# Substitutions in an antibody Fv against SWC7

The target is SWR1-complex protein 7 (SWC7) from Kluyveromyces lactis. Its site is mostly helical, with a short stretch of loop, and mixes hydrophobic and polar side chains.

Target sequence: MSTQNDSIALLLLQITLYHQQELAHADSSLSLDELLVEPIVDNTVVEKFTSHSMVQIYAPELAPLNIRSIKGLISDLFTNTNIQEPKNLITLANHYYSERLNYLQEEKIPELIQQMKDEYRKLAE

Starting Fv: VH: EVQLVESGGGLVQPGGSLRLSCAASGFTFSSYNMNWVRQAPGKGLEWVSYINSDSDYIYYADSVKGRFTISRDNAKNSLSLQMNSLRDEDTAVYYCAKDSTSVTGWLQEWYGMDVWGQGTTVTVSS VL: DIQMTQSPSSVSASVGDRVTITCRASQGIRSWLAWYQQKPGKAPKFLIYKASSLQSGVPSRFSGSGSGTDFTLTISSLQPEDFATYYCQQANRYPWTFGGGTKVEIK

In silico complex, binder last:
């Protein structure tokens, strides 16, 4: 089903994760390990996400969202994503990346291979 | 070839202003974070300022905060440093330097400044 | 801010000597340390990243080691082109900070 939803989730997670790294580099009182579990979401995250071309093109309904709504989206990713590993920004990102790869490997690539085989068979007849 | 070329240095009186420029070539400038580093005569290296690839993260050394402004124009492959309220202690060679980074998993790994320009000299003197 | 203490401030050596330079951080920086070489009138040259990894094109006589707070740069057999000043730099937290430098001179 929707690989665009998985891609938008991955985008938000990556933007949020990059922001935590920068915060931890800039402020010695912040621990990246703690931020990966409870990320700080401020206007930098919101602006980078809502202005991103993927959001503008593929999820325009998200572009006008405010900081409270973006925090809610991130909280929903933590709450609603079913994984066995302890949840943090990295394990969530791995999940959505793996879902995208699985779609390509299990559905899209075999479909293309079968289409090629069918065309070759028609040409041989 | 990867190159960084600084310009805009010169002699200026205390309280004056200068704008330094750094022209980048040989790599995709818009993909890399950039730094200014300075070296006073006979002294060591001092990091001055940093700007990430899309200008969302900007940092300054305490010694220049509020007086210097880093900026970049990705369409022109240029990095700039606006220096206001200059002081004698700002006298130095100013280097433009490109970060080296990679991604392991989802984390950015900063390695160091892998390409440096040859520098431009700023002299602040009465 | 993380203070980087580099020693010695200078060393006199002959071609073929082994030279060891140390760098100590005021707090843990894991392995987020770089080494640079600088010759008079020239820009610094990037040598080593992540404490021990050689940048492409750097001769294998250069090596780095350490983690946490204590780091070393070793030149196993000094060559004429290695007479220079060497700087360490931490990349764990802003502001980036450099060591004071070690000048390697002809004995």
């Amino acid at each position: 089903m929707s690989t665009q939803n998985d891609s938008i989730a991955l985008l938000l997670l990556q933007i949020t994760l990059y922001h935590q790294q920068e915060l931890a580099h800039a402020d010695s009182s912040l621990s990246l390990d703690e931020l990966l579990v409870e990320p700080i979401v401020d206007n930098t995250v919101v602006e980078k996400f809502t202005s991103h071309s993927m959001v503008q093109i593929y999820a325009p309904e998200l572009a006008p969202l405010n900081i409270r709504s973006i925090k809610g989206l991130i909280s929903d990713l933590f709450t609603n994503t079913n994984i066995q590993e302890p949840k943090n920004l990295i394990t969530l990102a791995n999940h959505y990346y793996s879902e995208r790869l699985n779609y390509l490997q299990e559905e899209k690539i075999p479909e293309l291979i079968q289409q090629m085989k069918d065309e070759y068979r028609k040409l041989a007849e | 070839e990867v190159q960084l070329v600084e310009s805009g240095g010169g002699l200026v009186q205390p309280g004056g202003s200068l704008r330094l420029s750094c022209a980048a070539s040989g790599f995709t400038f818009s993909s890399y974070n950039m730094n200014w580093v300075r070296q006073a005569p006979g002294k060591g290296l001092e990091w001055v300022s940093y700007i990430n690839s899309d200008s969302d993260y900007i940092y300054y050394a305490d010694s220049v905060k509020g007086r210097f402004t880093i900026s970049r124009d990705n369409a022109k492959n240029s990095l700039s440093l606006q220096m206001n309220s200059l002081r004698d202690e700002d006298t130095a060679v100013y280097y433009c330097a490109k970060d080296s980074t990679s991604v392991t998993g989802w984390l950015q790994e900063w390695y160091g400044m892998d390409v440096w320009g040859q520098g431009t000299t700023v002299t602040v003197s009465s | 801010d993380i203070q980087m203490t580099q020693s010695p401030s200078s060393v006199s050596a002959s071609v073929g000597d082994r030279v060891t330079i140390t760098c100590r951080a005021s707090q843990g920086i894991r392995s987020w340390l770089a080494w640079y070489q600088q010759k008079p009138g020239k820009a610094p040259k990037f040598l080593i990243y992540k404490a021990s990894s050689l940048q492409s094109g750097v001769p294998s006589r250069f090596s780095g080691s350490g983690s946490g707070t204590d780091f070393t740069l070793t030149i196993s057999s000094l060559q004429p082109e290695d007479f220079a000043t060497y700087y360490c730099q931490q990349a764990n937290r802003y502001p980036w900070t450099f060591g004071g430098g070690t000048k390697v001179e002809i004995k």

Every structure and binding outcome here is computed, and none is measured. Binder residues carry H: or L: for the heavy or light chain, numbered sequentially along each, while target residues have no prefix. Each step modifies the incumbent, the best design so far.

At the start, CDR-H2 forms salt bridges with K48 and contacts Y18, H19 and E22. CDR-H3 reaches L10, I90, A93 and Y97, while CDR-L3 lies against H25.

## Step 1: H:L107Y/L:R93V/L:Y94T

This triple substitution is predicted to be harmful. In CDR-H3, tyrosine at H:107 keeps I90 but trades Q21 for L17, and neighbouring H:W106 loses its hydrogen bond to N94. In CDR-L3, valine touches H25 through S28, while threonine keeps the backbone bond to H25 without the old ring's packing against H25 and A26. Those losses may matter, but no single substitution can be blamed.

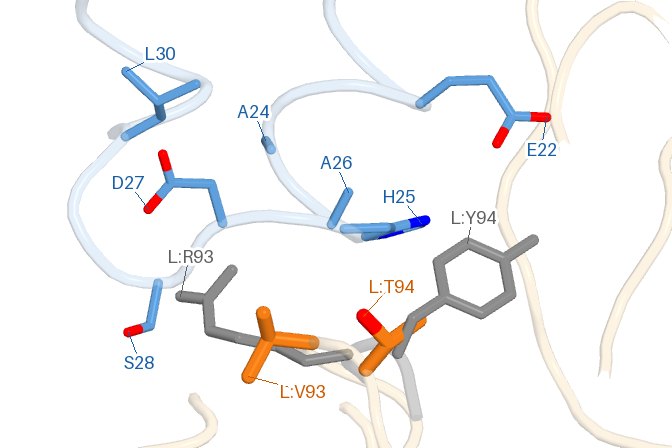
L:R93V/L:Y94T near H25, A26, D27 and S28, with old side chains gray, new ones orange and target residues blue. Each close-up shows one of several predicted models, with close polar atoms joined by dashes; some don't hold up in repeat predictions, and the text doesn't count them.

## Step 2: H:W110Y

H:W110Y is predicted to be harmless but no improvement, so the starting design stays. Neither aromatic side chain makes a lasting target contact from this CDR-H3 position.

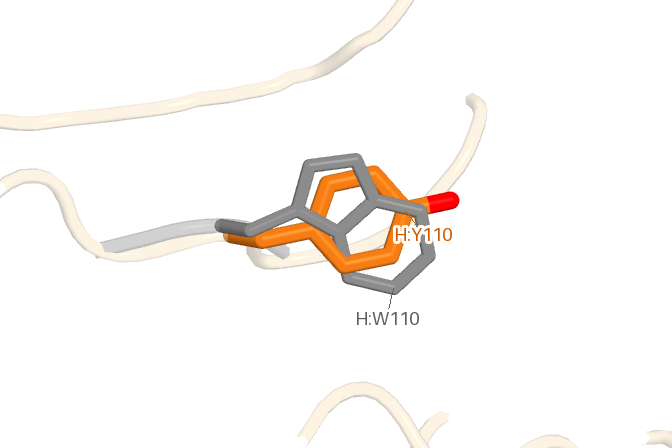
H:W110Y, with no target residue close enough to draw.

## Step 3: H:S100L

The prediction for H:S100L is helpful, making this the incumbent. Neither serine nor leucine holds a contact with SWC7, and elsewhere H:Y59 loses its hydrogen bond to E22. Leucine might influence the shape of CDR-H3, but the contacts do not explain the gain.

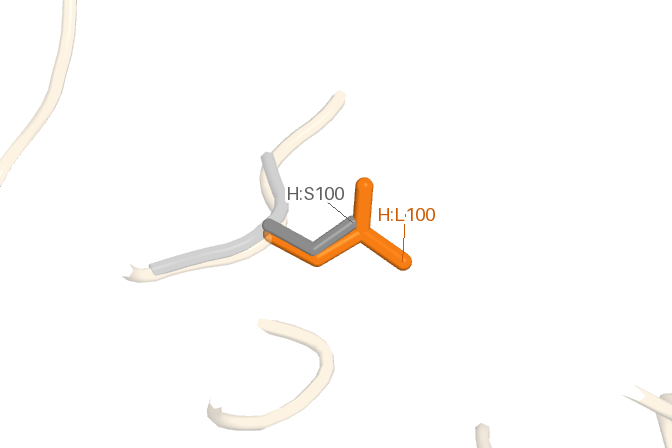
H:S100L, with no target residue in drawing range.

## Step 4: H:K98R/L:A91S

Together these are predicted to be slightly harmful, and the incumbent stands. Neither basic residue at H:98, at the base of CDR-H3, engages the target. In CDR-L3, L:91 goes from grazing H25 to hydrogen bonding with it through the binder's backbone. Meanwhile H:W110, which lies against Y18 and E22 in the incumbent, loses both contacts, possibly offsetting that bond.

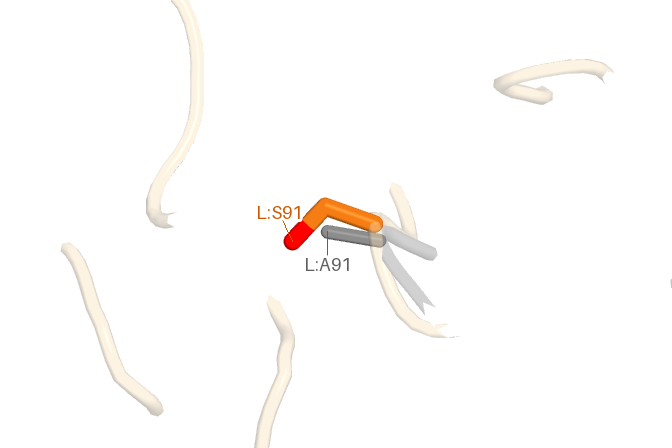
L:A91S, with no target residue near enough to show.

## Step 5: H:S31D/L:A91S/L:N92H/L:W96Y

This set is predicted to be slightly helpful, and all four substitutions carry forward. H:31, in CDR-H1, has no steady contact before or after. The others surround H25: L:S91 gains a backbone hydrogen bond, L:H92 retains one, and L:Y96 packs there as tryptophan did. The backbone of H:W106 also gains a bond to Q21. A better fit around H25 is plausible, though the credit belongs to the group.

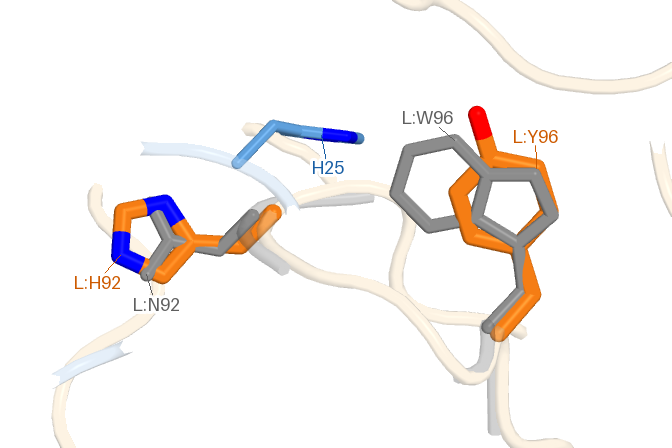
L:W96Y/L:N92H beside target H25.

## Step 6: L:Y94Q

L:Y94Q is probably harmful in the prediction and is dropped. Glutamine preserves the backbone bond and packing with H25, but loses tyrosine's hydrogen bond to E22 and its contact with A26. A rigid ring tipped with a hydroxyl seems to span these residues better than a flexible amide, which also fits the packing lost with threonine in step 1.

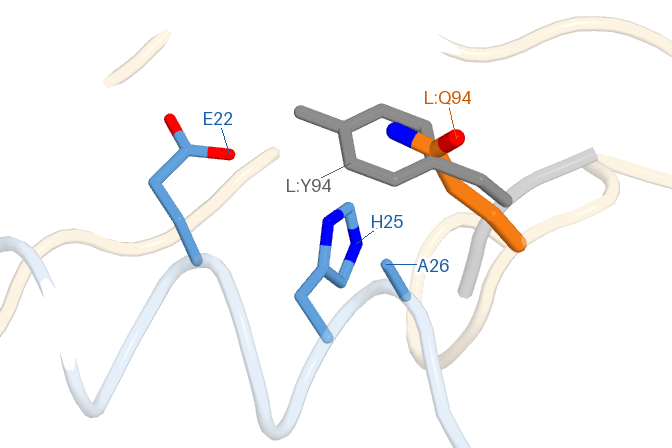
L:Y94Q with E22, H25 and A26.

## Step 7: H:K98R/H:L100S

This pair is predicted to be neutral, leaving the incumbent in place. Neither position contacts the target steadily in either form. Giving up leucine costs nothing evident here, so its benefit in step 3 may depend on the surrounding sequence.

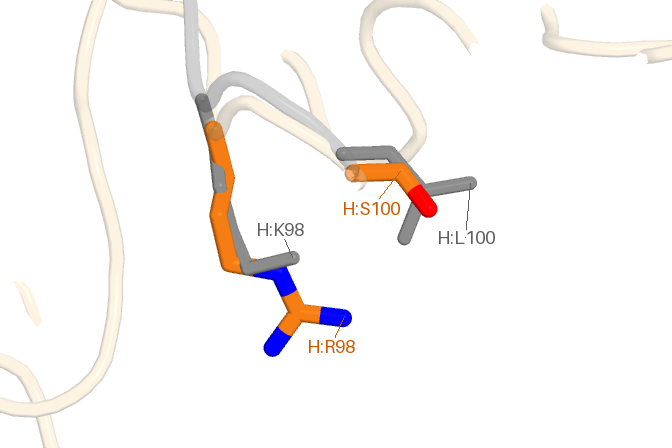
H:K98R/H:L100S, with no target residue close enough to appear.

## Step 8: H:S53T

Adding a methyl group through H:S53T is predicted to be harmless, though it is not adopted. This CDR-H2 position has no stable target contact with either residue, which may explain its tolerance.

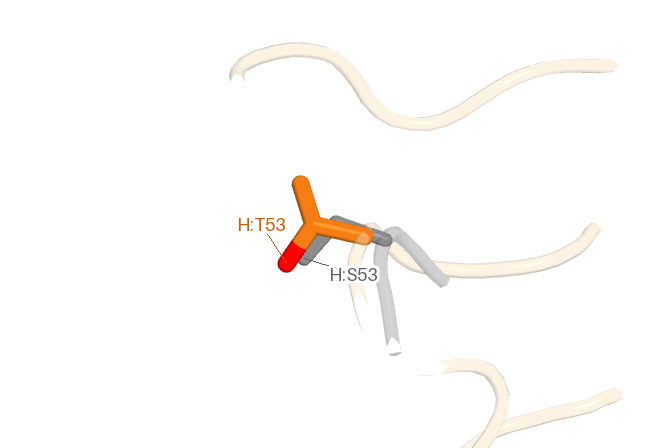
H:S53T, with the target outside drawing range.

## Step 9: L:S91A

The reversion L:S91A comes out neutral in the prediction, and serine stays. Alanine makes the same backbone hydrogen bond to H25, suggesting that the serine hydroxyl is dispensable.

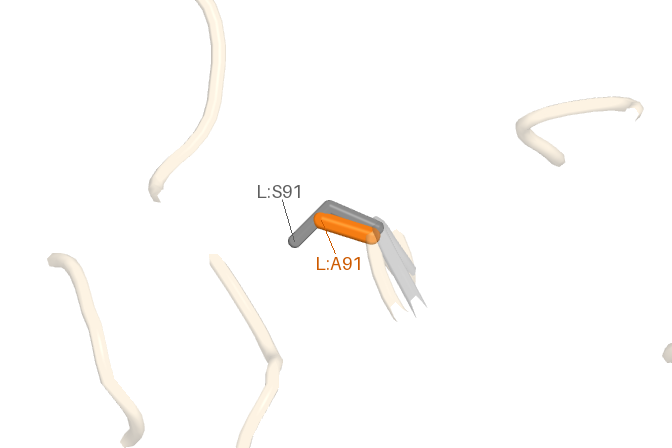
L:S91A, with no target residue near enough to draw.

## Step 10: H:W110Y/L:H92N

These two are predicted to be harmless, without displacing the incumbent. H:W110 by now rests against Q21 and H25, and tyrosine keeps H25 while exchanging the Q21 contact for a hydrogen bond to E22, perhaps an even trade. At L:92, the bond to H25 comes from the backbone and survives the return to asparagine.

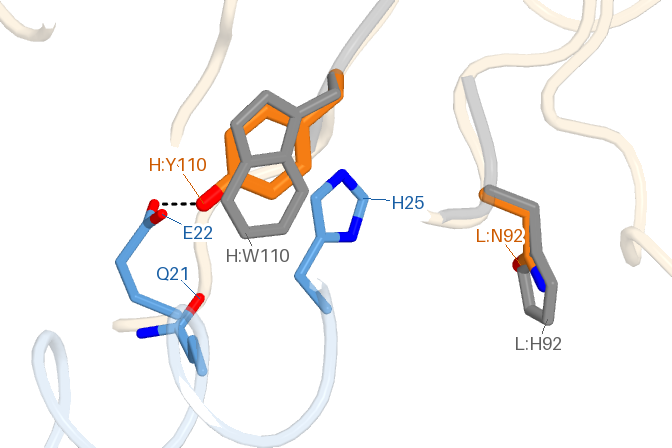
H:W110Y/L:H92N with Q21, E22 and H25.

## Step 11: H:D31S/H:S102K

A slightly helpful effect is predicted for this pair, which becomes the incumbent. Neither H:31 nor H:102, in CDR-H3, has a persistent target contact before or after. Removing aspartate and adding lysine makes the Fv more positive, but no direct contact accounts for the gain.

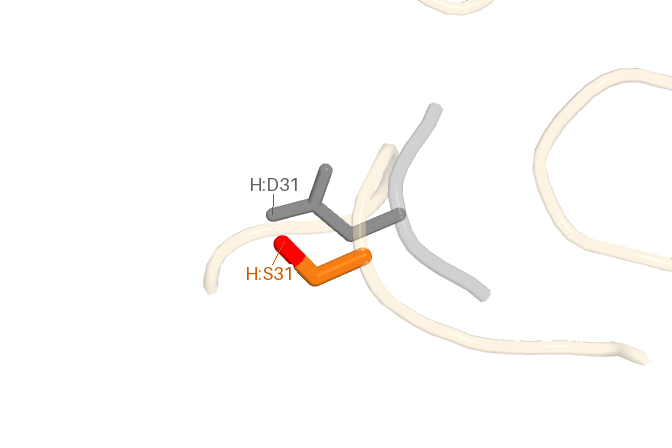
H:D31S, with no target residue within drawing distance.

## Step 12: H:W106M

H:W106M is predicted to be harmful, so tryptophan remains. Its indole lies against L10, Q14, L17, A93 and Y97, and the residue hydrogen bonds to N94. Methionine keeps the backbone bond to Q21 and touches A93, N94 and Y97, but loses L10, Q14, L17 and the N94 hydrogen bond. The likely reason is that a slim thioether offers neither the breadth to bridge these helical segments nor a hydrogen bond donor.

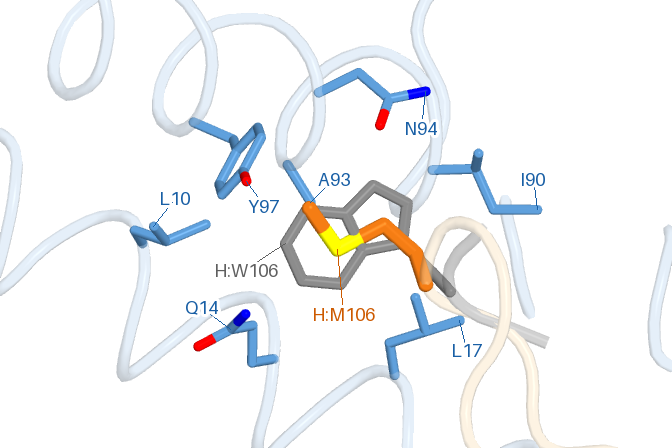
H:W106M among L10, Q14, L17, I90, A93, N94 and Y97.

## Step 13: H:S53T/H:K98R/H:L100S

Combining these three is predicted to be neutral, and none is kept. All lack steady target contacts before and after, in agreement with steps 7 and 8.

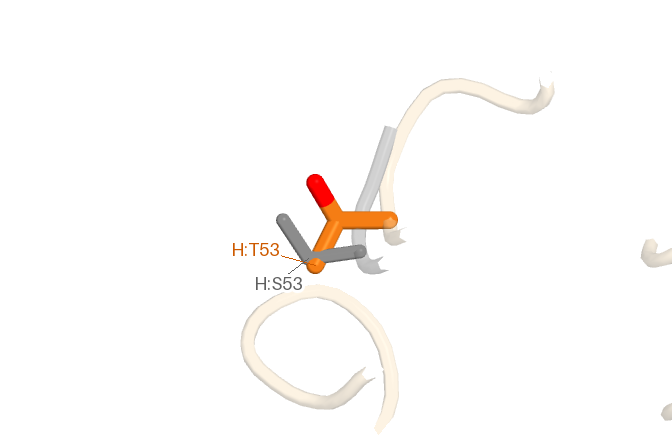
H:S53T, with no target residue close enough to show.

## Step 14: L:S91Y

Predicted to be harmful, L:S91Y is discarded. The backbone bond to H25 persists, but H:Y59 loses its bond to E22, and H:W106 loses both its L17 packing and its backbone bond to Q21. Since alanine and serine are both tolerated, tyrosine's bulk may be shifting the wider interface, despite some new heavy-chain contacts.

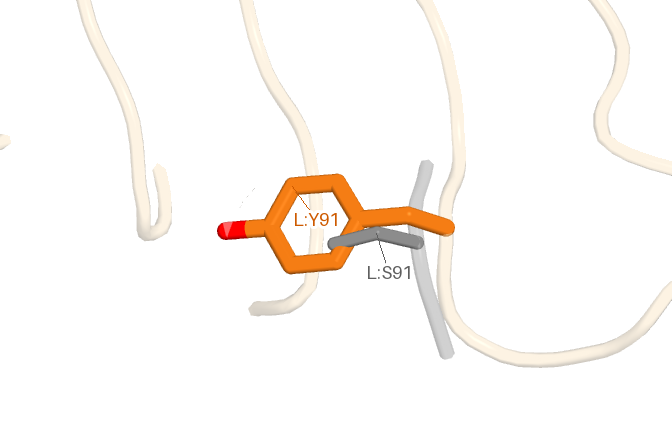
L:S91Y, with no target residue in range to draw.

## The final design

The overall best is the design from step 11: VH: EVQLVESGGGLVQPGGSLRLSCAASGFTFSSYNMNWVRQAPGKGLEWVSYINSDSDYIYYADSVKGRFTISRDNAKNSLSLQMNSLRDEDTAVYYCAKDLTKVTGWLQEWYGMDVWGQGTTVTVSS VL: DIQMTQSPSSVSASVGDRVTITCRASQGIRSWLAWYQQKPGKAPKFLIYKASSLQSGVPSRFSGSGSGTDFTLTISSLQPEDFATYYCQQSHRYPYTFGGGTKVEIK

It carries H:S100L/H:S102K/L:A91S/L:N92H/L:W96Y and is predicted to be far better than the start, with a confidently modelled interface.

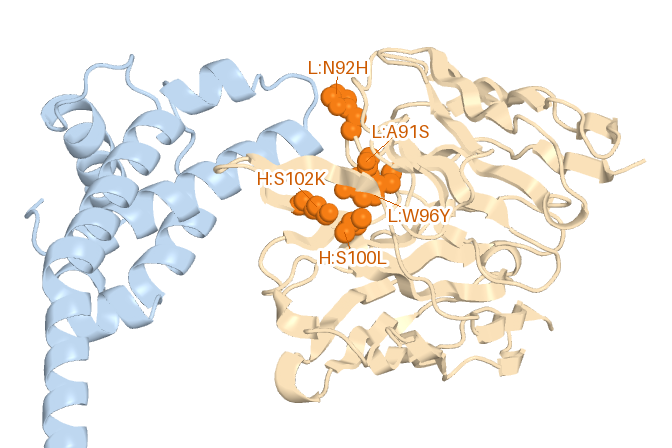
The whole final complex, with SWC7 pale blue, the Fv pale orange and side chains that differ from the start as orange spheres.

## What SWC7 wants from a binder

The predictions favor tryptophan at H:106, bridging L10 and L17 to A93 and Y97 while bonding to N94. Beside it, H:L107 covers I90 and H:Q108 meets Y18 and Q21. In CDR-H2, acidic H:D54 and H:D56 pair with K48, and H:Y57 and H:Y59 supply rings and hydrogen bonds around H19 and E22, though alternatives to these four are untested.

Around H25, the predictions favor a small residue at L:91 and probably tyrosine at L:94. Histidine or asparagine serves at L:92, and tryptophan or tyrosine packs against H25 from L:96 and H:110. H:L100 and H:K102 accompany predicted gains without steady target contacts, so their roles remain uncertain.

The changes to avoid, by these predictions, are slimming H:106, adding bulk at L:91 and, less certainly, removing the ring at L:94.